Mutating a minibinder against a Flavobacterium lipocalin

The target is a lipocalin family protein from Flavobacterium sp.

Target sequence: MKNIILLFFSFVLISSCSSTSEEVAVDQSEVGTWRLIEVLTDPGDGSGTFQPVVSSKTVTFETNGTVRCLGNLCNLSITSSPQTTGTYSRNTRSITTSNCNQLQLTYEITADELIINYPFIETCKSKYVRIQ

Starting binder: SEEERIRRLKKELQRLLQEHQRLKEQLKEVKKQGTPKSKKKEEELVKIILKLKEEIQEIIMELMKLMGGDGEIIQFIIQQQ

Predicted starting complex, target first:
């Protein structure tokens, strides 16, 4: 008699979360406009963290494979001039710049944040937030 | 001349890469000390190193522009530090 009652209590708690097949928008499209909000540089010891910046620099990923940047796509500068461009590949998550001769960047999208990685010495990254 | 500018930039890049490596070693030593006094020195070194990284990055980008996008040469220079 007692053992049956204990099993009954355990069963109720487990069944409240049985359906977790929710529609998750994995691989949010990079298409849209993103504004620079943070920059990470590292002196070579792994201590670098993202630091906020005040910038009007933007990158726009277009459906046709073009990236347009208000600012210099090729470096971490916070200036929003001149305008630069490139192309991107979704398969490799990469940007090939037009104004910087074959410089290839990589990017990641995490929860409405775009991170661009630069192939420089020590870690160099920029972080953008979606504005369109 | 453009060739002379490339030569000067390569020489400056090598000098700055050597300086960067030297400053990284200094930072490593200062971090081992772990005293309040050495923390101020650590902060100053980090500022210097990050400014030096900016200069190095600018020279690398200028070299890529002048050399017509020869990324293999630039990657080789980066890896030689």
């Amino acid at each position: 008699m007692k053992n049956i009652i204990l099993l009954f209590f355990s069963f109720v708690l487990i069944s409240s979360c049985s359906s977790t097949s929710e529609e998750v928008a994995v691989d949010q499209s990079e298409v849209g406009t993103w504004r620079l909000i943070e920059v990470l540089t590292d002196p070579g010891d792994g201590s670098g963290t993202f630091q906020p910046v005040v910038s009007s620099k933007t990158v726009t990923f277009e459906t046709n494979g073009t990236v347009r940047c208000l600012g210099n796509l090729c470096n971490l500068s916070i200036t929003s001039s001149p305008q630069t461009t490139g192309t991107y590949s979704r398969n490799t998550r990469s940007i090939t710049t037009s104004n910087c001769n074959q410089l290839q960047l990589t990017y990641e999208i995490t929860a409405d944040e775009l991170i661009i990685n630069y192939p420089f010495i020590e870690t160099c990254k920029s972080k953008y937030v979606r504005i369109q | 001349s453009e060739e002379e500018r490339i030569r000067r930039l390569k020489k400056e890049l090598q000098r700055l890469l050597q300086e960067h490596q030297r400053l990284k070693e200094q930072l490593k030593e200062v971090k081992k000390q772990g005293t309040p006094k050495s923390k101020k020195k650590e902060e100053e070194l980090v500022k210097i190193i990050l400014k030096l990284k900016e200069e190095i990055q600018e020279i690398i980008m200028e070299l890529m522009k002048l050399m017509g996008g020869d990324g293999e040469i630039i990657q080789f220079i980066i890896q030689q530090q």

Every structure and outcome here is computed, so each verdict reflects a prediction and not a laboratory measurement.

What does His20Glu + Leu27Lys + Gln75Pro do to the starting binder, our first parent? On helix 1, His20 rests against target Ile121 and Glu122, and Leu27 against target Pro43 and Asp45. Gln75, on helix 3, has no lasting target contact.

Prediction: The mutant is expected to hurt, and the parent stays. It cannot be placed reliably on the target. Glutamate may repel target Glu122, or proline may disrupt helix 3, but the effects cannot be separated.

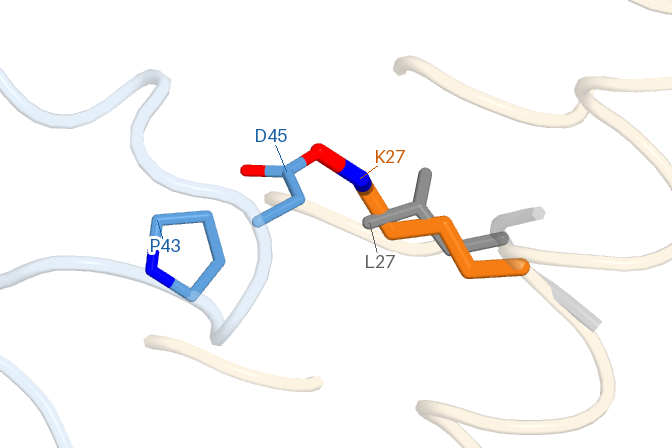
Leu27Lys, with the old side chain in gray, the new one in orange, and target Pro43 and Asp45 in blue. Only one of the repeated predictions is pictured each time, with dashes for its possible hydrogen bonds; some don't hold up in repeat predictions, and the text doesn't count them.

What about Arg7Glu + Ile77Ala? Neither Arg7 on helix 1 nor Ile77 on helix 3 touches the target consistently.

Prediction: The pair is predicted to be helpful, and this mutant becomes the parent. Glu7 still has no steady partner and Ala77 only grazes target Ile121, so the contacts do not explain the gain.

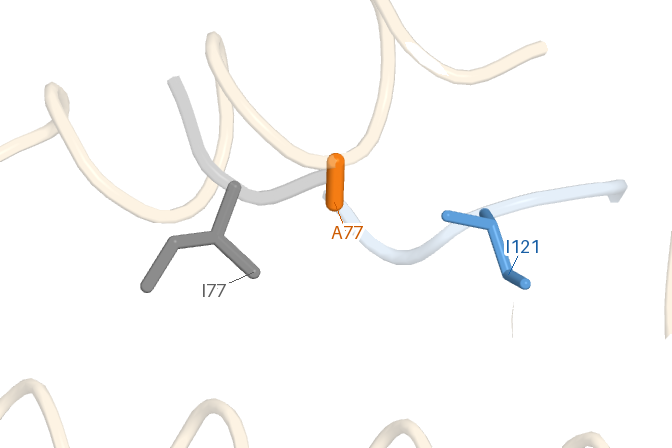
Ile77Ala beside target Ile121.

How does helix 2 respond to Lys53Arg + Met61Gln + Lys65Gly? Lys53 hydrogen bonds to the target backbone at Asp42 and Thr123 and lies against target Ile121 and Glu122. Met61 meets target Cys100, Leu103 and Phe120, while Lys65 brushes target Asn101.

Prediction: These mutations are expected to hurt badly, leaving no dependable binding pose. Glutamine may be too polar for that greasy patch, glycine may loosen the helix, and arginine's broad tip may fit poorly.

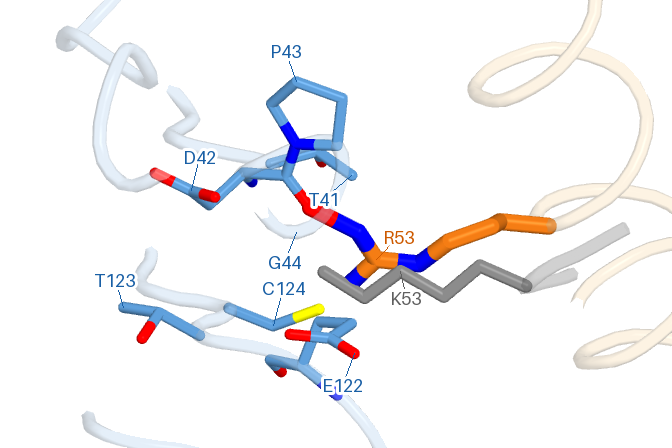
Lys53Arg among target residues including Asp42, Pro43, Glu122 and Thr123.

What happens with His20Ser + Leu27Ala + Gln57Asn? His20 contacts target Ile121 and Glu122, Leu27 contacts target Pro43 and Asp45, and Gln57 on helix 2 leans on target Phe120.

Prediction: The mutant is predicted to be very harmful, and its position on the target is uncertain. All three side chains get shorter, so they may no longer reach the target loops.

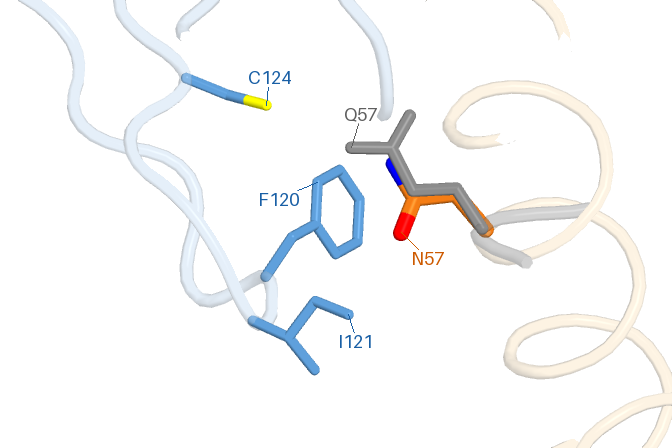
Gln57Asn with target Phe120, Ile121 and Cys124.

How does Met64Trp + Ile78Arg fare? Met64, near the end of helix 2, sits on target Leu103. Ile78 on helix 3 has no regular target partner.

Prediction: This pair is expected to help, and both mutations are kept. Trp64 retains target Leu103, spreads onto target Asn101 and hydrogen bonds to the target backbone at Cys100 and Asn101. Arg78 reaches target Pro119. Tryptophan offers a broad ring and a hydrogen bond donor, which plausibly suits this mixed surface, though either mutation could supply the gain.

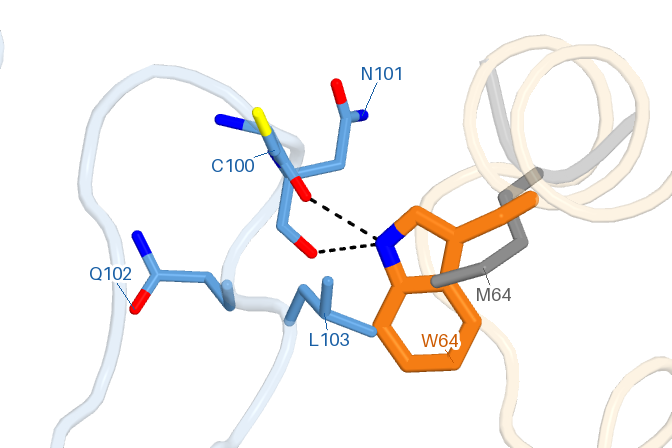
Met64Trp with target Cys100, Asn101, Gln102 and Leu103.

What comes of Leu27Asn + Leu50Ile + Ala77Tyr? Leu27 lies against target Pro43 and Asp45, Leu50 on helix 2 covers target Thr41 and Pro43, and Ala77 skims target Ile121.

Prediction: The combination is expected to hurt greatly, and no trustworthy pose emerges. Making one leucine polar and reshaping the other may spoil the fit around target Pro43. Tyrosine could also be too bulky at binder position 77.

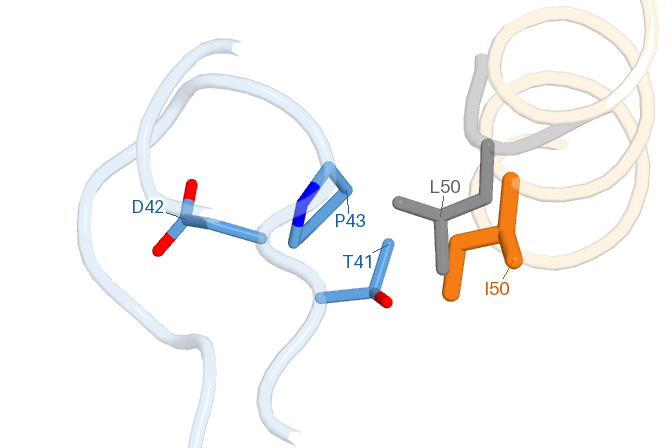
Leu50Ile with target Thr41, Asp42 and Pro43.

And Leu50Gln + Ile60Met + Ala77Phe? Leu50 rests on target Thr41 and Pro43, while Ile60 on helix 2 and Ala77 make only glancing contact with target Ile121.

Prediction: This mutant is predicted to be very harmful too, again without a reliable pose. Like the previous one, it removes Leu50 and puts a ring in place of Ala77. Both changes are suspects, but neither is isolated.

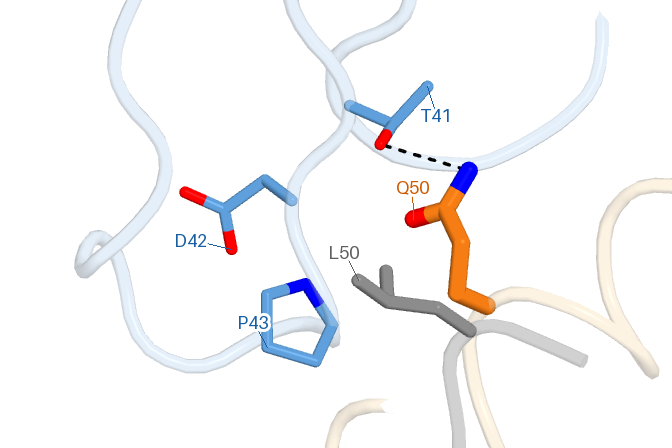
Leu50Gln with target Thr41, Asp42 and Pro43.

What does Lys53Leu do alone? The lysine spans two target loops, hydrogen bonding to their backbone at Asp42 and Thr123 and pressing against target Ile121 and Glu122.

Prediction: Leucine is predicted to be helpful and joins the parent. It nestles among target Pro43, Ile121 and Glu122. Binder Arg78 picks up target Ile121, while binder Leu17 and His20 let go of it. A compact nonpolar side chain probably suits this gap because the lysine's hydrogen bonds do not repay the cost of shielding a charge from water.

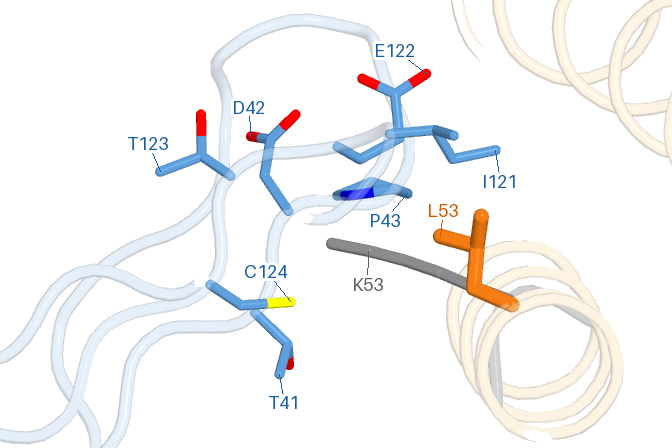
Lys53Leu among target residues including Asp42, Pro43, Ile121 and Glu122.

What is the effect of Ile49Thr? Ile49, on helix 2, sits against target Pro43.

Prediction: This single mutation is expected to hurt badly. Thr49 holds no steady contact, and the binder shifts. Its Leu50 finds target Val39, but its His20 loses contacts with target Pro43 and Glu122. The smaller, more polar threonine likely removes nonpolar support that keeps the binder aligned on the proline.

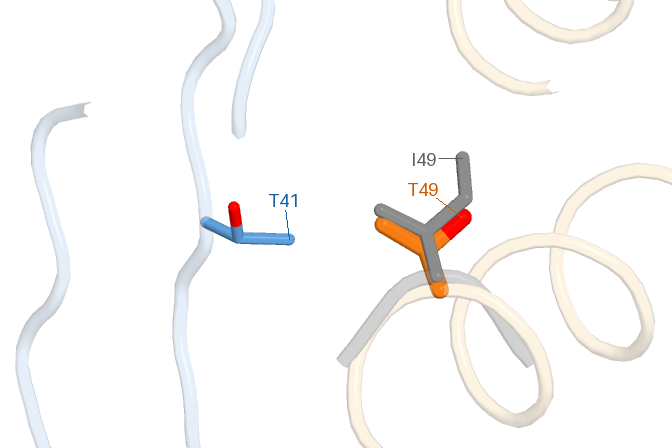
Ile49Thr near target Thr41, with the parent overlaid on the mutant's pose.

How about Lys31Ile + Gln81Val? Lys31 on helix 1 forms a salt bridge with target Asp45, and Gln81, the binder's last residue, touches target Ile121.

Prediction: The pair is predicted to be harmful. The binder moves, bringing Ile31 against target Pro43 and Ser47 and leaving Val81 just within reach of target Ile121. Losing the salt bridge is a plausible cause, though the valine may contribute.

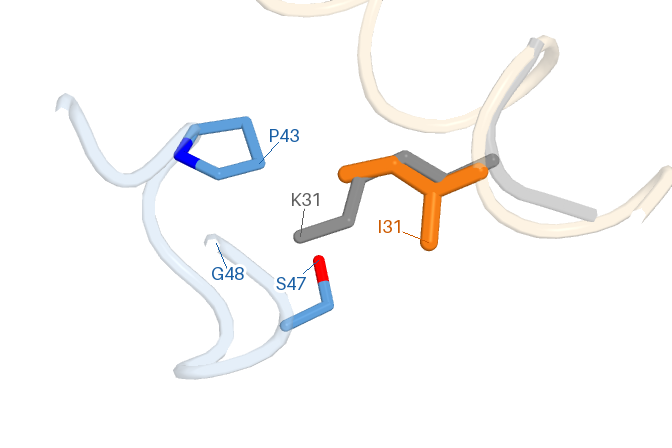
Lys31Ile near target Pro43, Ser47 and Gly48, with the parent overlaid on the mutant's pose.

What follows from Leu27Ala + Leu50Ile? Both leucines touch target Pro43. Leu27 also meets target Asp45, and Leu50 meets target Thr41 and Asp42.

Prediction: Together they are expected to hurt severely. In a shifted pose, Ala27 has no stable contact and Ile50 lands on target Val39 and Leu76. The salt bridge to target Asp45 passes from binder Lys31 to binder Lys28. Both replacements are nonpolar, which suggests that length and branching matter here as well as greasiness.

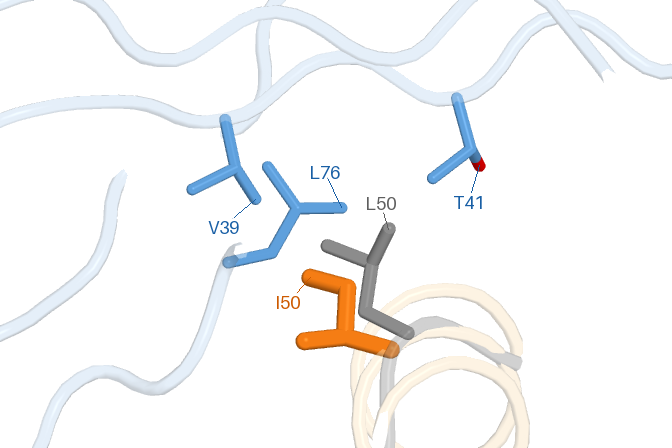
Leu50Ile near target Val39, Thr41 and Leu76, with the parent overlaid on the mutant's pose.

Where does Leu53Ala + Ile60Glu lead? Leu53 sits among target Pro43, Ile121 and Glu122, and Ile60 grazes target Ile121.

Prediction: The mutant is predicted to be very harmful and cannot be positioned with confidence. Alanine probably leaves a hollow between the target loops, while glutamate may put a charge too close to nonpolar surface.

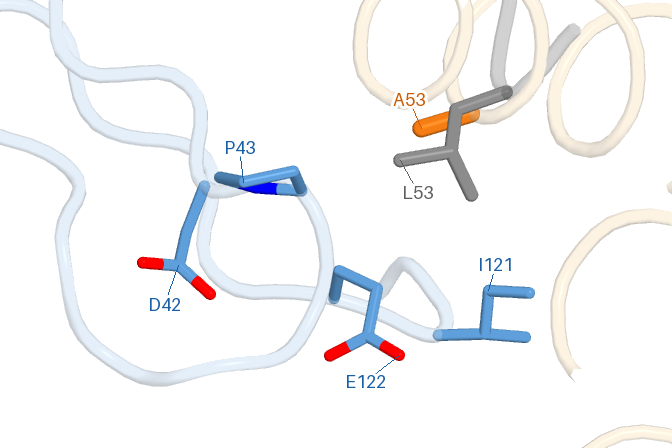
Leu53Ala laid onto the parent's pose, with target Asp42, Pro43, Ile121 and Glu122.

What does Gln57Tyr + Lys65Met + Gly71Gln change? Gln57 contacts target Phe120, Lys65 lightly touches target Asn101, and Gly71 on helix 3 has no consistent contact.

Prediction: The trio is expected to help, and all three are carried forward. Tyr57 lies against target Phe120, Ile121 and Cys124 and hydrogen bonds to the backbone of target Glu122. Met65 settles on target Cys100 and Asn101, with a backbone hydrogen bond to the latter, which binder Trp64 no longer covers. Gln71 finds no steady partner. Fuller packing by the tyrosine and methionine is the likely benefit, though their shares are unknown.

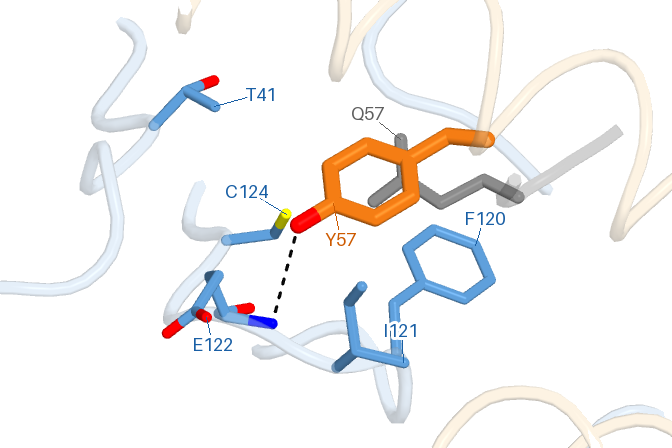
Gln57Tyr with target Thr41, Phe120, Ile121, Glu122 and Cys124.

What about Met61Tyr, one turn along helix 2? Met61 now rests on target Leu103 and Phe120.

Prediction: Here tyrosine is expected to hurt. It trades that packing for a hydrogen bond to target Asn72, and binder Met65 stops packing against target Asn101. Flexible methionine probably follows this nonpolar surface better than a rigid ring can.

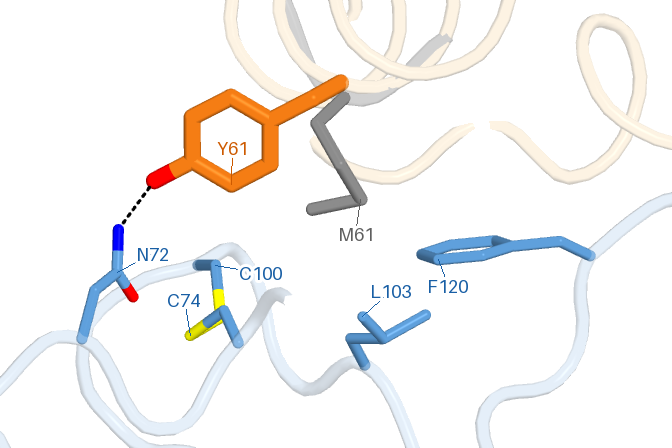
Met61Tyr with target Asn72, Cys74, Cys100, Leu103 and Phe120.

How does Lys31Leu fare by itself? In the parent, Lys31 pairs with the negative charge of target Asp45.

Prediction: The mutation is predicted to be very harmful. Leu31 merely brushes target Ser47, and as the pose shifts, binder His20 and Lys24 lose contacts they make in the parent. Both nonpolar replacements of Lys31 come with a displaced binder, suggesting that the salt bridge holds helix 1 in place.

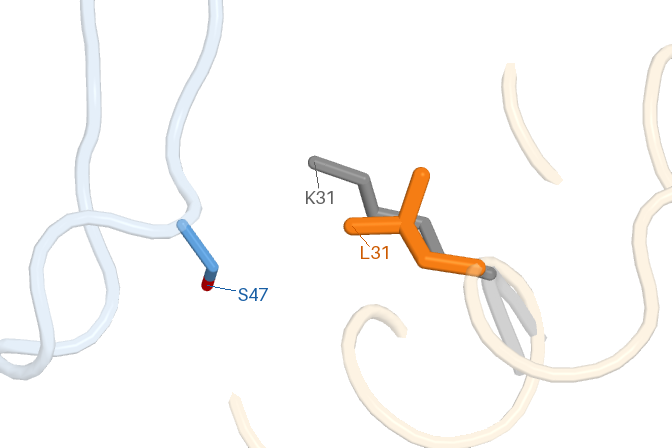
Lys31Leu near target Ser47, with the parent overlaid on the mutant's pose.

What happens with Lys11Ala + Trp64Met + Ile73Val? Trp64 covers target Leu103 and hydrogen bonds to the backbone of target Cys100. Lys11 on helix 1 and Ile73 on helix 3 lack steady target contacts.

Prediction: This set is expected to hurt. Met64 keeps target Leu103 but loses the hydrogen bond, and binder Met65 comes away from target Cys100 and Asn101. Ala11 and Val73 gain no contacts, making the missing tryptophan the likeliest cause.

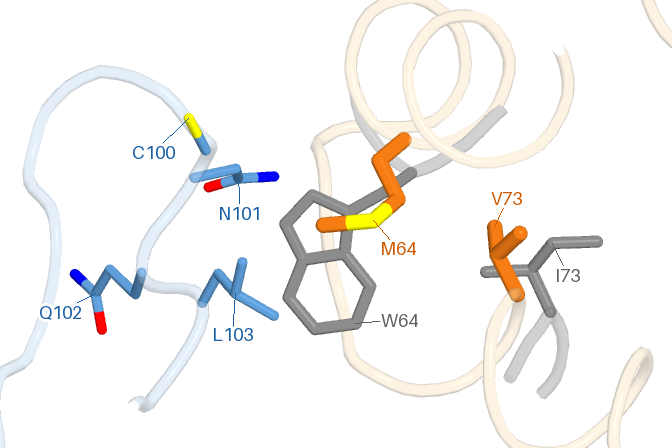
Trp64Met + Ile73Val with target Cys100, Asn101, Gln102 and Leu103.

And Met61Tyr + Glu62Gln? Met61 touches target Leu103 and Phe120, while its helix neighbor Glu62 has no regular target partner.

Prediction: The pair is predicted to be harmful. Tyr61 again swaps its packing for a hydrogen bond to target Asn72, and Gln62 adds no contact. Binder Trp64 replaces Met65 in packing against target Asn101. Since Met61Tyr alone behaves similarly, the tyrosine is probably responsible.

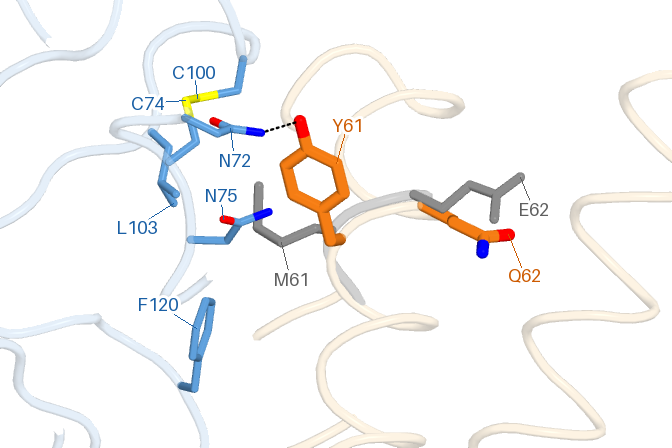
Met61Tyr + Glu62Gln among target residues including Asn72, Leu103 and Phe120.

What results from Leu53Ile + Gly69Arg + Arg78Glu? Leu53 contacts target Pro43, Ile121 and Glu122, and Gly69, in a binder loop, skims target Asn101. Arg78 lies on target Ile121 and hydrogen bonds to the target backbone at Pro119 and Phe120.

Prediction: The mutant is expected to hurt greatly. Ile53 exchanges target Ile121 for Phe120, Glu78 has no lasting contact, and binder Tyr57 loses its hold on target Ile121 and Glu122. Arg69 does reach target Asn101 and hydrogen bond to target Gln102. Glutamate cannot donate hydrogen bonds to backbone carbonyls as arginine can, which may explain the loss, although isoleucine's branching could also disturb the center.

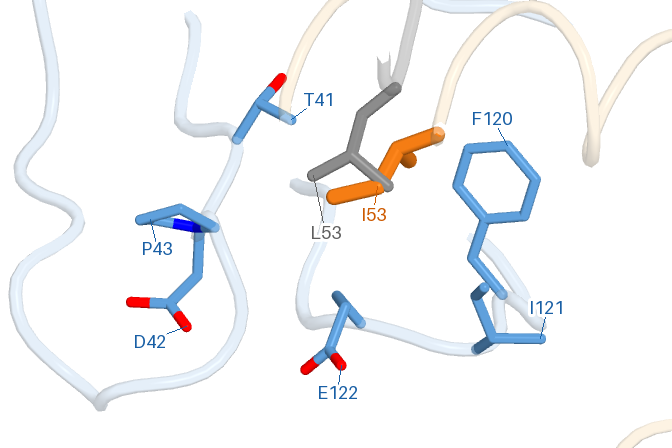
Leu53Ile among target residues including Pro43, Phe120, Ile121 and Glu122.

What does Gln18Lys + Trp64Met do? Gln18 on helix 1 makes no consistent contact, while Trp64 engages target Leu103 and the backbone of target Cys100.

Prediction: These mutations are predicted to be harmful, so the parent stays. Lys18 gains no partner. Met64 touches target Asn101 and Leu103 without the hydrogen bond, and binder Met65 loses its packing on target Cys100 and Asn101. Both mutants that remove Trp64 disturb Met65, hinting that the ring helps seat its neighbor.

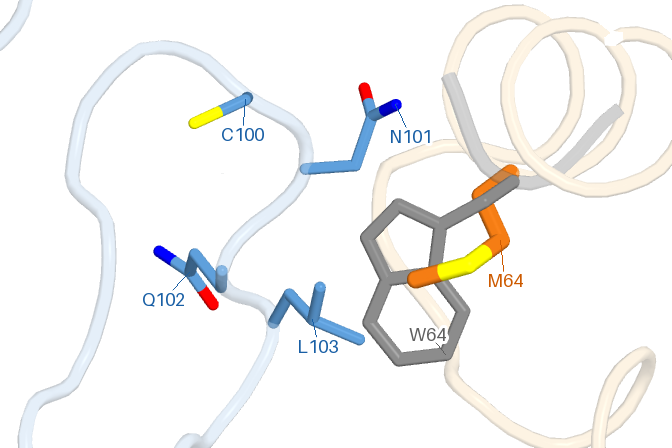
Trp64Met with target Cys100, Asn101, Gln102 and Leu103.

The best design carries Arg7Glu + Lys53Leu + Gln57Tyr + Met64Trp + Lys65Met + Gly71Gln + Ile77Ala + Ile78Arg. Together these are expected to help greatly relative to the start, and the interface is predicted with confidence.

Final binder: SEEERIERLKKELQRLLQEHQRLKEQLKEVKKQGTPKSKKKEEELVKIILKLLEEIYEIIMELWMLMGGDQEIIQFARQQQ

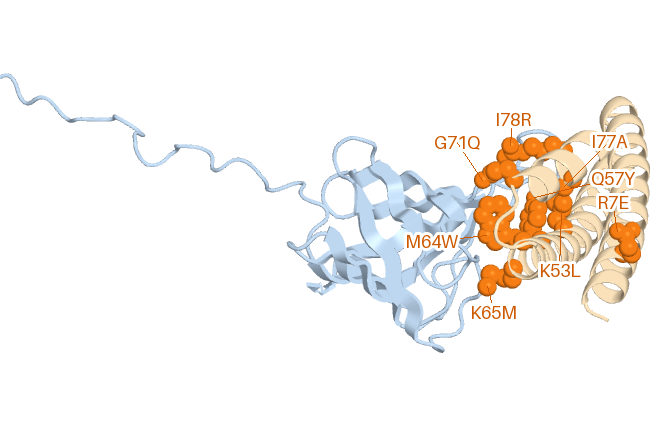
The final complex, with the target in pale blue, the binder in pale orange, and side chains that differ from the start as orange spheres.

So what does this target want from a binder? The predictions favor a well-fitted nonpolar cradle for target Pro43, supplied by binder Val46, Ile49, Leu50 and Leu53, with Leu53 also reaching target Ile121. On the binder's helix 1, they favor keeping His20 and Leu27, along with positive charges facing the target's acids: Lys24 for target Glu122 and, with more direct support, Lys31 for target Asp45.

Farther along the binder, they favor flexible Met61 on target Leu103 and Phe120, and Met65 on target Cys100 and Asn101. Binder Tyr57, Trp64 and Arg78 each combine packing with hydrogen bonding to the target backbone, although they and Met65 are only ever tested alongside other mutations.

The predictions argue against shrinking the cradle or making it polar, against a nonpolar residue at binder position 31, and against tyrosine at 61. Less directly, they disfavor isoleucine at binder positions 50 and 53, rings at 77, and negative charge at 20, 60 or 78.